# Antibody substitutions against epoxyqueuosine reductase QueH

The target is epoxyqueuosine reductase QueH from Eubacteriales: MSMQNFQIETDKAINALTGTQKPRLLLHSCCGPCSAYVLEYLTWHFSVTLLYYNPNIQPRQEYDLRLEHQLRLLAAFPQVALMPCGYDGTAYEETVRGLEREPEGGARCEACFRLRLGYAARMAADNGFDFFCTTLTVSPHKNAALINALGRTLGEAYGVSWLPSDFKKREGYKRSILLAEEYGLYRQNYCGCLYSKV

The starting antibody Fv, with its heavy chain (HC) and light chain (LC) each numbered sequentially, is: VH: QVQLQQSDAELVKPGASVKISCKASGYTFTSGSTHWAKQKPEQGLEWIGYIRTFGQKAKYNEKFKGKATLTADKSSSTAYMQLNSLTSEDSAVYFCKRNPKDHWGQGTTLTVSS VL: DIQMTQSPASLSVSVGETVTITCRASENVFDFLAWYQQKQGKSPQLLVYAASNLKDGVPSRFSGSGSGTQYSLKINSLQSEDFGSYYCQHYFEGNRTFGGGTRLEIK

Backbone model:
């Protein structure tokens, strides 16, 4: 598989937009800091609704803390709607059963991405969105090629367009850090899953 | 009731082209995609490609690029597959299928014979 | 392209028996694997999607399992209506390749 520049694909998808109204995009947010840059970028081109579906975050108290900070960020983006969803930690535990000992970035993380992106694709399709996307590619430590392959496949399966991305490009990772500091956002010290803690 | 009604069987000569239709009813045609598959008698299934109705974007199995062209007409809720430069190897039953739901057309038999 | 190797090519079995059909993918398909049943002269019908999810209305004697490159369809306590052909298909990126099929025949 050749290396692919997904930021070019994002540009192509945006440039192919027609009409006078912004298309509707459902954005899966993995965390407040990651979403800050992505919201700044995507609200220029899309009518964005944010989805905070992260059943991997444990314990529930950590989830509540991260969600609180996601909501603080949304106050700076009043044009961005929020799609409500529940915590759903049971779905995560069922999804990763038998994968508890897998290394970080291995099969457990693959299953986690499928679960979260699968939910986003279904919600986008069921609610008539034109596109769906994720903030997961902001992190330089995550596999953008895999995330985009999963998103594209899920979009085909549910009948909704995936917006390909690599949001760490164009200094997006650095921008996300600066915005997190500016907005005073909680900075997490593990991905959220208890199996990833040191 | 969801239905995909395919056009009638075709008997054609080598070198010709044929256009198979797949008329959708009972669902919102513009909200998904239509897939196409080939099946020779007593043989397996082969995926040809799909067309997303919105935007008229098609994706093809590499084997069928240049052989098949997928289109859709929103006003008639009909998907089309054109097959070009027909040979005896193109003789098969061709199916259309709705995505994301699993609804199939009844199949269209194509016979290429001199 | 991701190749799908399906086995066995045919099985001759009796009503009441339990069978397992397997598919091997040449690369990881990340559980984007479907199983179809096709009766002679009919269109295929979906049984299982996402490797293990049973389509609504499919009898519980059918089950899908596997991950990565190895997947299976199991049919417990075969009924007379279960005879026919079975196909796996991956729907992960690239071509949506079908397995070669398994003809399930009455002994």
């Amino acid at each position: 598989m050749s290396m692919q520049n997904f930021q070019i694909e994002t540009d192509k998808a945006i440039n192919a937009l027609t009409g006078t109204q912004k298309p509707r995009l459902l954005l899966h947010s993995c965390c407040g800091p990651c979403s800050a840059y992505v919201l700044e970028y995507l609200t220029w081109h899309f009518s964005v609704t944010l989805l905070y579906y992260n059943p991997n975050i444990q314990p529930r108290q950590e989830y509540d803390l991260r969600l609180e900070h996601q909501l603080r960020l949304l106050a700076a983006f009043p044009q961005v709607a929020l799609m409500p969803c529940g915590y759903d930690g049971t779905a995560y535990e069922e999804t990763v059963r038998g994968l508890e000992r897998e290394p970080e970035g291995g099969a457990r993380c693959e299953a986690c991405f499928r679960l979260r992106l699968g939910y986003a694709a279904r919600m986008a399709a069921d609610n008539g969105f034109d596109f769906f996307c994720t903030t997961l590619t902001v992190s330089p430590h995550k596999n953008a090629a895999l995330i985009n392959a999963l998103g594209r496949t899920l979009g085909e399966a549910y009948g909704v367009s995936w917006l390909p991305s690599d949001f760490k490009k164009r200094e997006g990772y650095k921008r996300s850090i600066l915005l997190a500091e500016e907005y005073g956002l909680y900075r997490q010290n593990y991905c959220g899953c208890l199996y990833s803690k040191v | 009731q969801v239905q995909l009604q395919q056009s009638d069987a075709e008997l054609v000569k080598p070198g010709a082209s044929v256009k198979i239709s797949c008329k959708a009813s009972g669902y919102t045609f513009t909200s998904g995609s239509t897939h196409w598959a080939k099946q020779k008698p007593e043989q397996g299934l082969e995926w040809i490609g799909y067309i997303r109705t919105f935007g008229q974007k098609a994706k093809y199995n590499e084997k069928f690029k240049g052989k098949a062209t997928l289109t859709a007409d929103k006003s008639s809720s009909t998907a089309y597959m054109q097959l070009n430069s027909l040979t005896s190897e193109d003789s098969a039953v061709y199916f259309c299928k709705r995505n994301p739901k699993d609804h199939w057309g009844q199949g269209t038999t194509l016979t290429v014979s001199s | 392209d991701i190749q799908m190797t399906q086995s066995p090519a045919s099985l001759s079995v009796s009503v009441g028996e339990t069978v397992t059909i397997t598919c091997r993918a040449s690369e990881n398909v990340f559980d984007f694997l479907a199983w179809y049943q096709q009766k002679q002269g009919k269109s295929p019908q979906l049984l299982v999607y996402a490797a293990s999810n049973l389509k609504d209305g499919v009898p519980s004697r059918f089950s899908g399992s596997g991950s990565g490159t190895q997947y299976s369809l199991k049919i417990n306590s075969l009924q007379s209506e279960d005879f026919g052909s079975y196909y796996c298909q991956h729907y992960f990126e690239g071509n949506r390749t079908f397995g070669g099929g398994t003809r399930l025949e009455i002994k």

All structures and effects on binding described here are computed predictions, not laboratory measurements.

1. With the starting design as the reference, what does HC Asn99Leu do? The modelled interface deteriorates sharply. In the reference, this CDR-H3 asparagine hydrogen-bonds to the backbone of target Glu156, whereas the mutant cannot be placed reliably on the target. Leucine is similar in size but its side chain cannot hydrogen-bond, which suggests that the polar amide matters here.

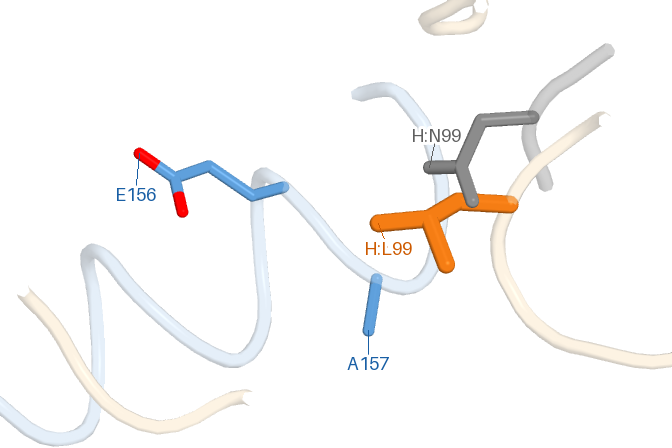
HC Asn99Leu near target Glu156 and Ala157, with the old side chain in gray, the new one in orange and target residues in blue. Only one of the repeated predictions is pictured each time, with dashes for its possible hydrogen bonds; only those that persist from model to model count as bonds in the text.

2. How does LC Asn53Leu compare with the reference? Predicted affinity falls steeply. This CDR-L2 asparagine has no consistent contact with the target, yet with leucine in its place the binding arrangement becomes uncertain. No lost contact accounts for the result.

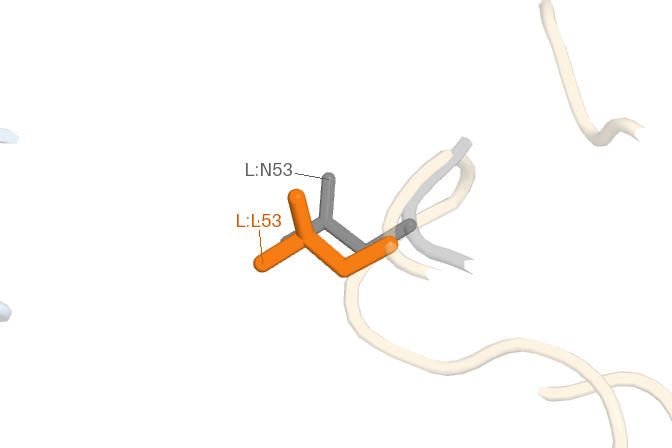
LC Asn53Leu, with no target residue near enough to be shown.

3. What follows from HC Ser33Ala, in CDR-H1? It is computed to be highly unfavorable. The serine makes no regular contact with the target, but the mutant has no dependable docked position. Since only a hydroxyl is removed, that group may help organize the antibody's own loops, although the contacts cannot show this.

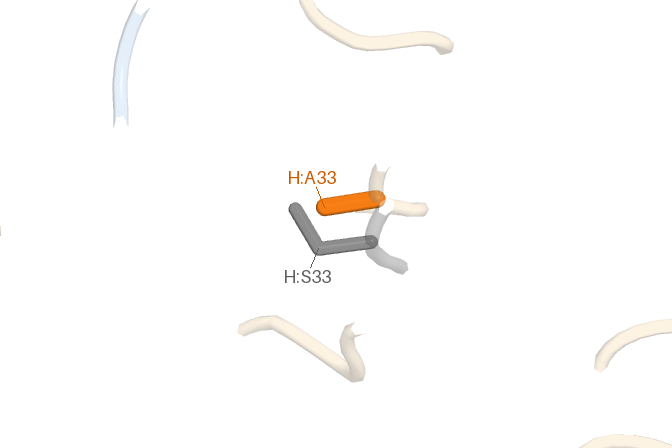
HC Ser33Ala, with no target residue in drawing range.

4. What is the effect of HC Ser31Lys, in the same loop? Predicted affinity rises, and this mutant becomes the reference. Both the serine and the lysine only graze target Gly159. Lysine adds reach and a positive charge, but it has no clear new partner in this model, so the contacts leave the gain unexplained.

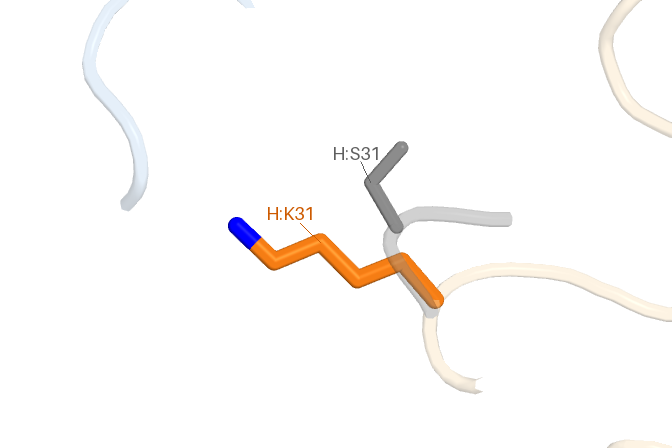
HC Ser31Lys, with no target residue close enough to appear.

5. How does LC Glu93Ile + LC Arg96Asn fare? The modelled interface deteriorates greatly, and the reference stays. In CDR-L3, Glu93 rests against target Ala149, forms a salt bridge with target Arg152 and hydrogen-bonds through its backbone to target Thr153. Arg96 forms a salt bridge with target Glu156. With both charges gone, the model finds no convincing placement for the antibody. Losing the two ion pairs is a likely cause, though their shares cannot be separated.

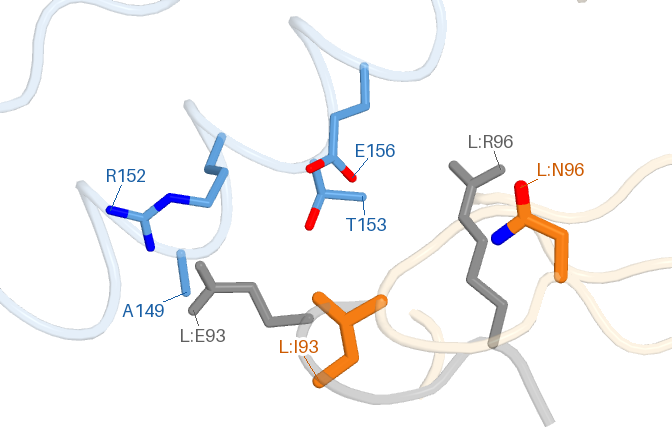
LC Glu93Ile + LC Arg96Asn beside target Ala149, Arg152, Thr153 and Glu156.

6. What about LC Glu93Arg on its own? Predicted affinity falls a long way. The backbone hydrogen bond to target Thr153, which needs no particular side chain, survives. The packing against target Ala149 and the salt bridge with target Arg152 both disappear. A positive side chain now sits near a positive target residue, so the result suggests that this spot calls for an acid.

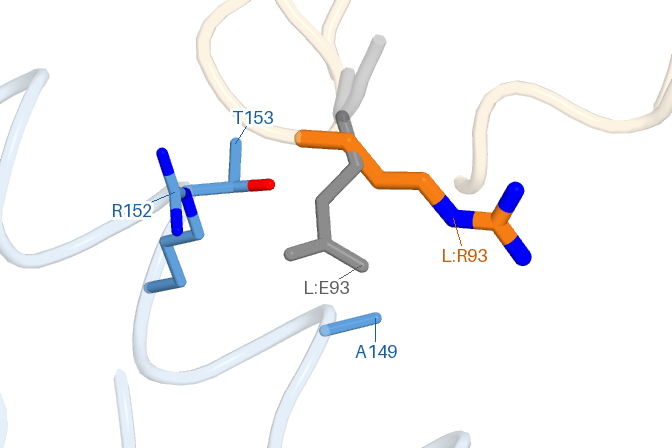
LC Glu93Arg beside target Ala149, Arg152 and Thr153.

7. What happens with HC Thr28Asn + HC Pro100Leu? The modelled interface improves, and both substitutions enter the reference. Position 28, in CDR-H1, has no lasting target contact with either residue. In CDR-H3, Pro100 lies against target Tyr158, while Leu100 lies against target Ala157 and forms a backbone-to-backbone hydrogen bond with it. Unlike proline, leucine has a backbone NH to donate and allows the loop more freedom.

Other contacts shift too. HC Asn99 trades its hydrogen bond to the backbone of target Glu156 for one to the backbone of target Tyr158, and also packs against that tyrosine. HC Lys31 gains a salt bridge with target Asp130. A resettled CDR-H3 is a plausible explanation, but neither substitution is tested alone, so the credit belongs to the pair.

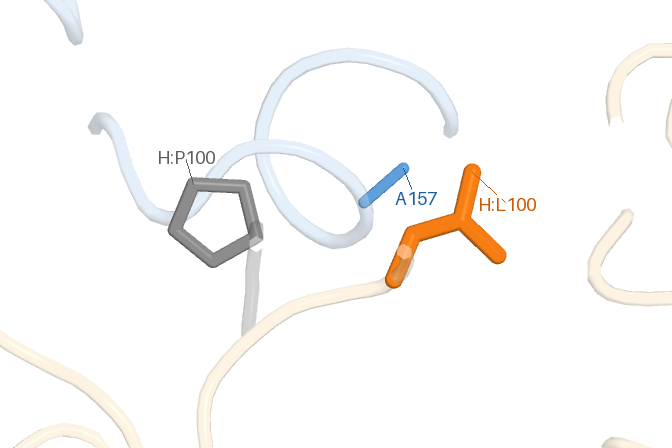
HC Pro100Leu near target Ala157, with the previous antibody superimposed on the new pose.

8. Where does HC Tyr50Arg + LC Glu93Val leave the design? The combination is computed to be strongly unfavorable. Tyr50, in CDR-H2, both packs against and hydrogen-bonds to target Glu156, while Glu93 contacts target Ala149 and pairs with target Arg152. The mutant's position on the target is too uncertain to assign contacts. Arginine could in principle pair with Glu156, but it lacks the tyrosine ring, and valine cannot form a salt bridge. Either substitution, or both, may be responsible.

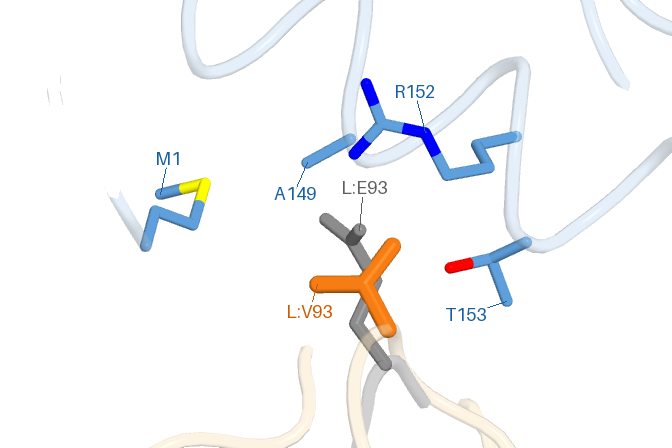
LC Glu93Val with target Met1, Ala149, Arg152 and Thr153.

9. What does LC Ser52Asn do? Predicted affinity is essentially unchanged, and the reference is kept. Neither residue at this CDR-L2 position engages the target consistently. Exchanging one small polar side chain for another appears to be tolerated here.

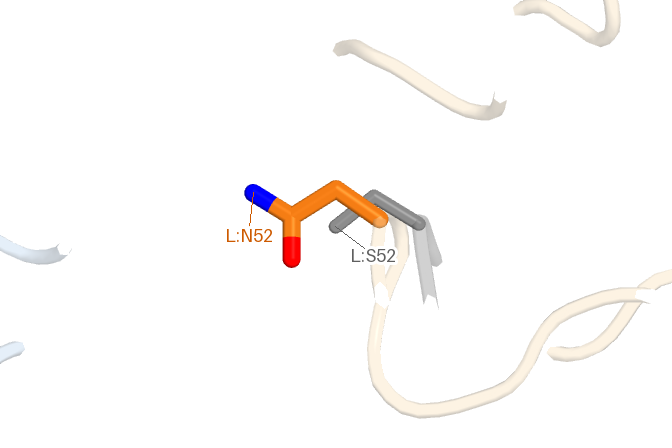
LC Ser52Asn, with no target residue nearby to draw.

10. How does LC Phe30Tyr, in CDR-L1, compare? It is computed to be favorable and joins the reference. Both rings pack against target Glu110 and Leu146, and both residues hydrogen-bond through their backbone to target Arg114. The added hydroxyl may suit a patch that is partly charged and partly hydrophobic, but no new contact appears to confirm that reading.

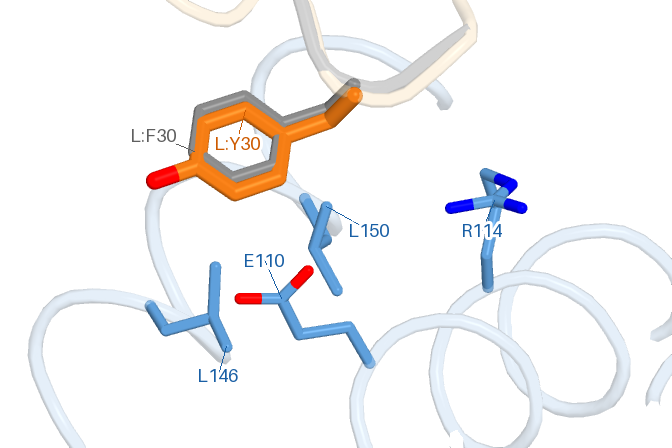
LC Phe30Tyr among target Glu110, Arg114, Leu146 and Leu150.

11. What does HC Ser33Ala + LC Asn53Leu do to the current reference? The modelled interface deteriorates markedly. Neither position holds a contact with the target before or after substitution. The outcome agrees with the earlier single mutants and points to an indirect effect, perhaps on loop shape.

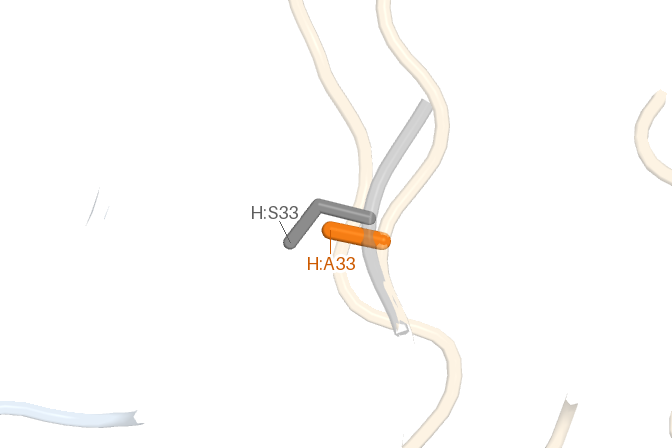
HC Ser33Ala, shown without target residues because none is close enough.

12. What is the result of HC Phe54Lys + LC Gly94Ser? Predicted affinity falls substantially. Neither original residue has a persistent target contact. In the mutant, Lys54 in CDR-H2 forms a salt bridge with target Asp130, and Ser94 in CDR-L3 brushes target Glu156, so the added contacts do not explain the loss. Lys54 might compete with HC Lys31 for the same aspartate, or CDR-L3 might need the backbone freedom of glycine. The double mutant cannot distinguish these possibilities.

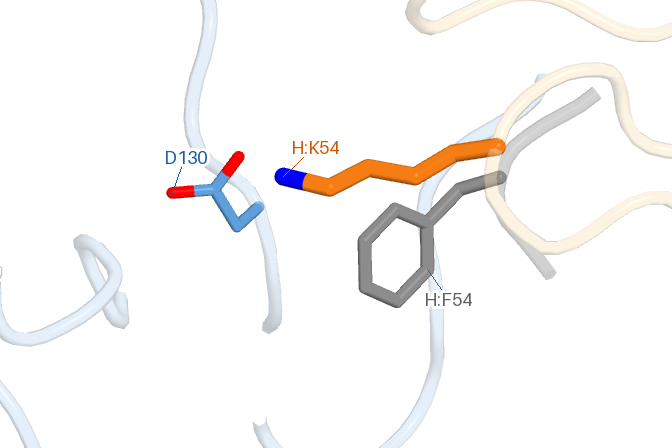
HC Phe54Lys beside target Asp130.

13. How does HC Lys31Gly fare? The substitution is computed to be very unfavorable. In the reference, the lysine hydrogen-bonds to the backbone of target Gly128 and forms a salt bridge with target Asp130. Glycine loses both and only skims target Gly159, much as the original serine does. A long, positive side chain seems to suit this position because it can reach the acidic target loop.

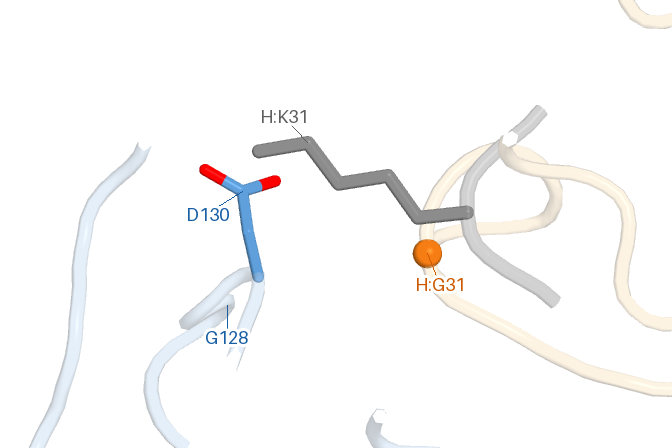
HC Lys31Gly near target Gly128 and Asp130.

14. What does HC Ser33Ala do alone in the current reference? Predicted affinity falls, though less steeply than in the starting design, and the reference stands. Once more, neither serine nor alanine keeps a contact with the target, so any role for the hydroxyl is presumably indirect.

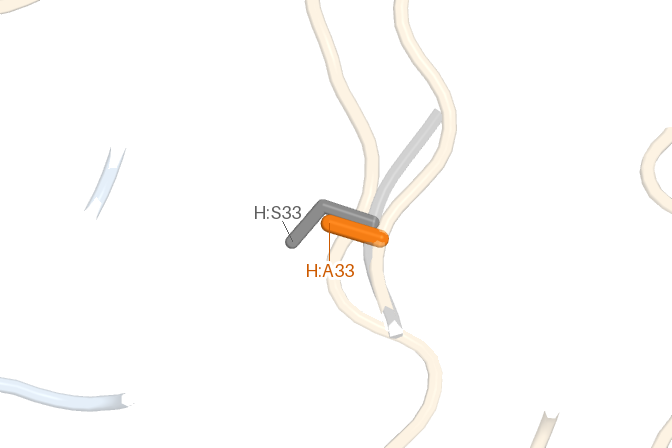
HC Ser33Ala, with no target residue within drawing distance.

The best design overall carries HC Thr28Asn + HC Ser31Lys + HC Pro100Leu + LC Phe30Tyr. Its interface is modelled with confidence, and its predicted affinity is far above that of the starting design.

Its sequence is: VH: QVQLQQSDAELVKPGASVKISCKASGYNFTKGSTHWAKQKPEQGLEWIGYIRTFGQKAKYNEKFKGKATLTADKSSSTAYMQLNSLTSEDSAVYFCKRNLKDHWGQGTTLTVSS VL: DIQMTQSPASLSVSVGETVTITCRASENVYDFLAWYQQKQGKSPQLLVYAASNLKDGVPSRFSGSGSGTQYSLKINSLQSEDFGSYYCQHYFEGNRTFGGGTRLEIK

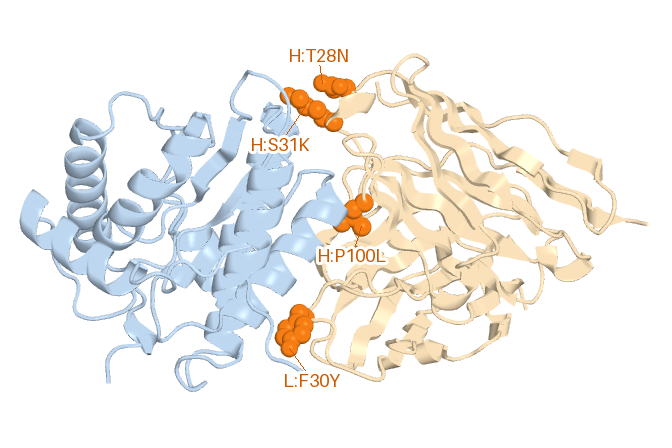
The whole final complex, with the target in pale blue, the antibody in pale orange and side chains that differ from the start as orange spheres.

Against the target's helices, the predictions favor aromatic side chains flanked by complementary charges. LC Tyr30 covers target Glu110 and Leu146, LC Phe32 covers target Arg114, Leu150, Thr153 and Leu154, and LC Tyr91 and Phe92 meet target Ala157, Ala149 and Thr153. The acids LC Asp31 and Glu93 pair with target Arg114 and Arg152, respectively. Target Glu156 is held by two bases, LC Arg96 and HC Lys59, together with HC Tyr50. Several of these roles rest on modelled contacts alone, without a mutant to test them.

Around the helix end and neighboring loops, the predictions favor polar groups that reach the target's backbone. HC Asn99 bonds to the backbone of target Tyr158 and Gly159, HC Leu100 (introduced together with HC Asn28) bonds to that of target Ala157, and HC Arg52 hydrogen-bonds to target Ser161. HC position 31 does best with lysine, which reaches target Gly128 and Asp130.

The predictions disfavor giving up the acid at LC 93, putting leucine at HC 99 or shortening HC Lys31. They also favor keeping HC Ser33 and LC Asn53 despite their lack of steady target contacts, and they warn that an extra salt bridge does not by itself make a better design.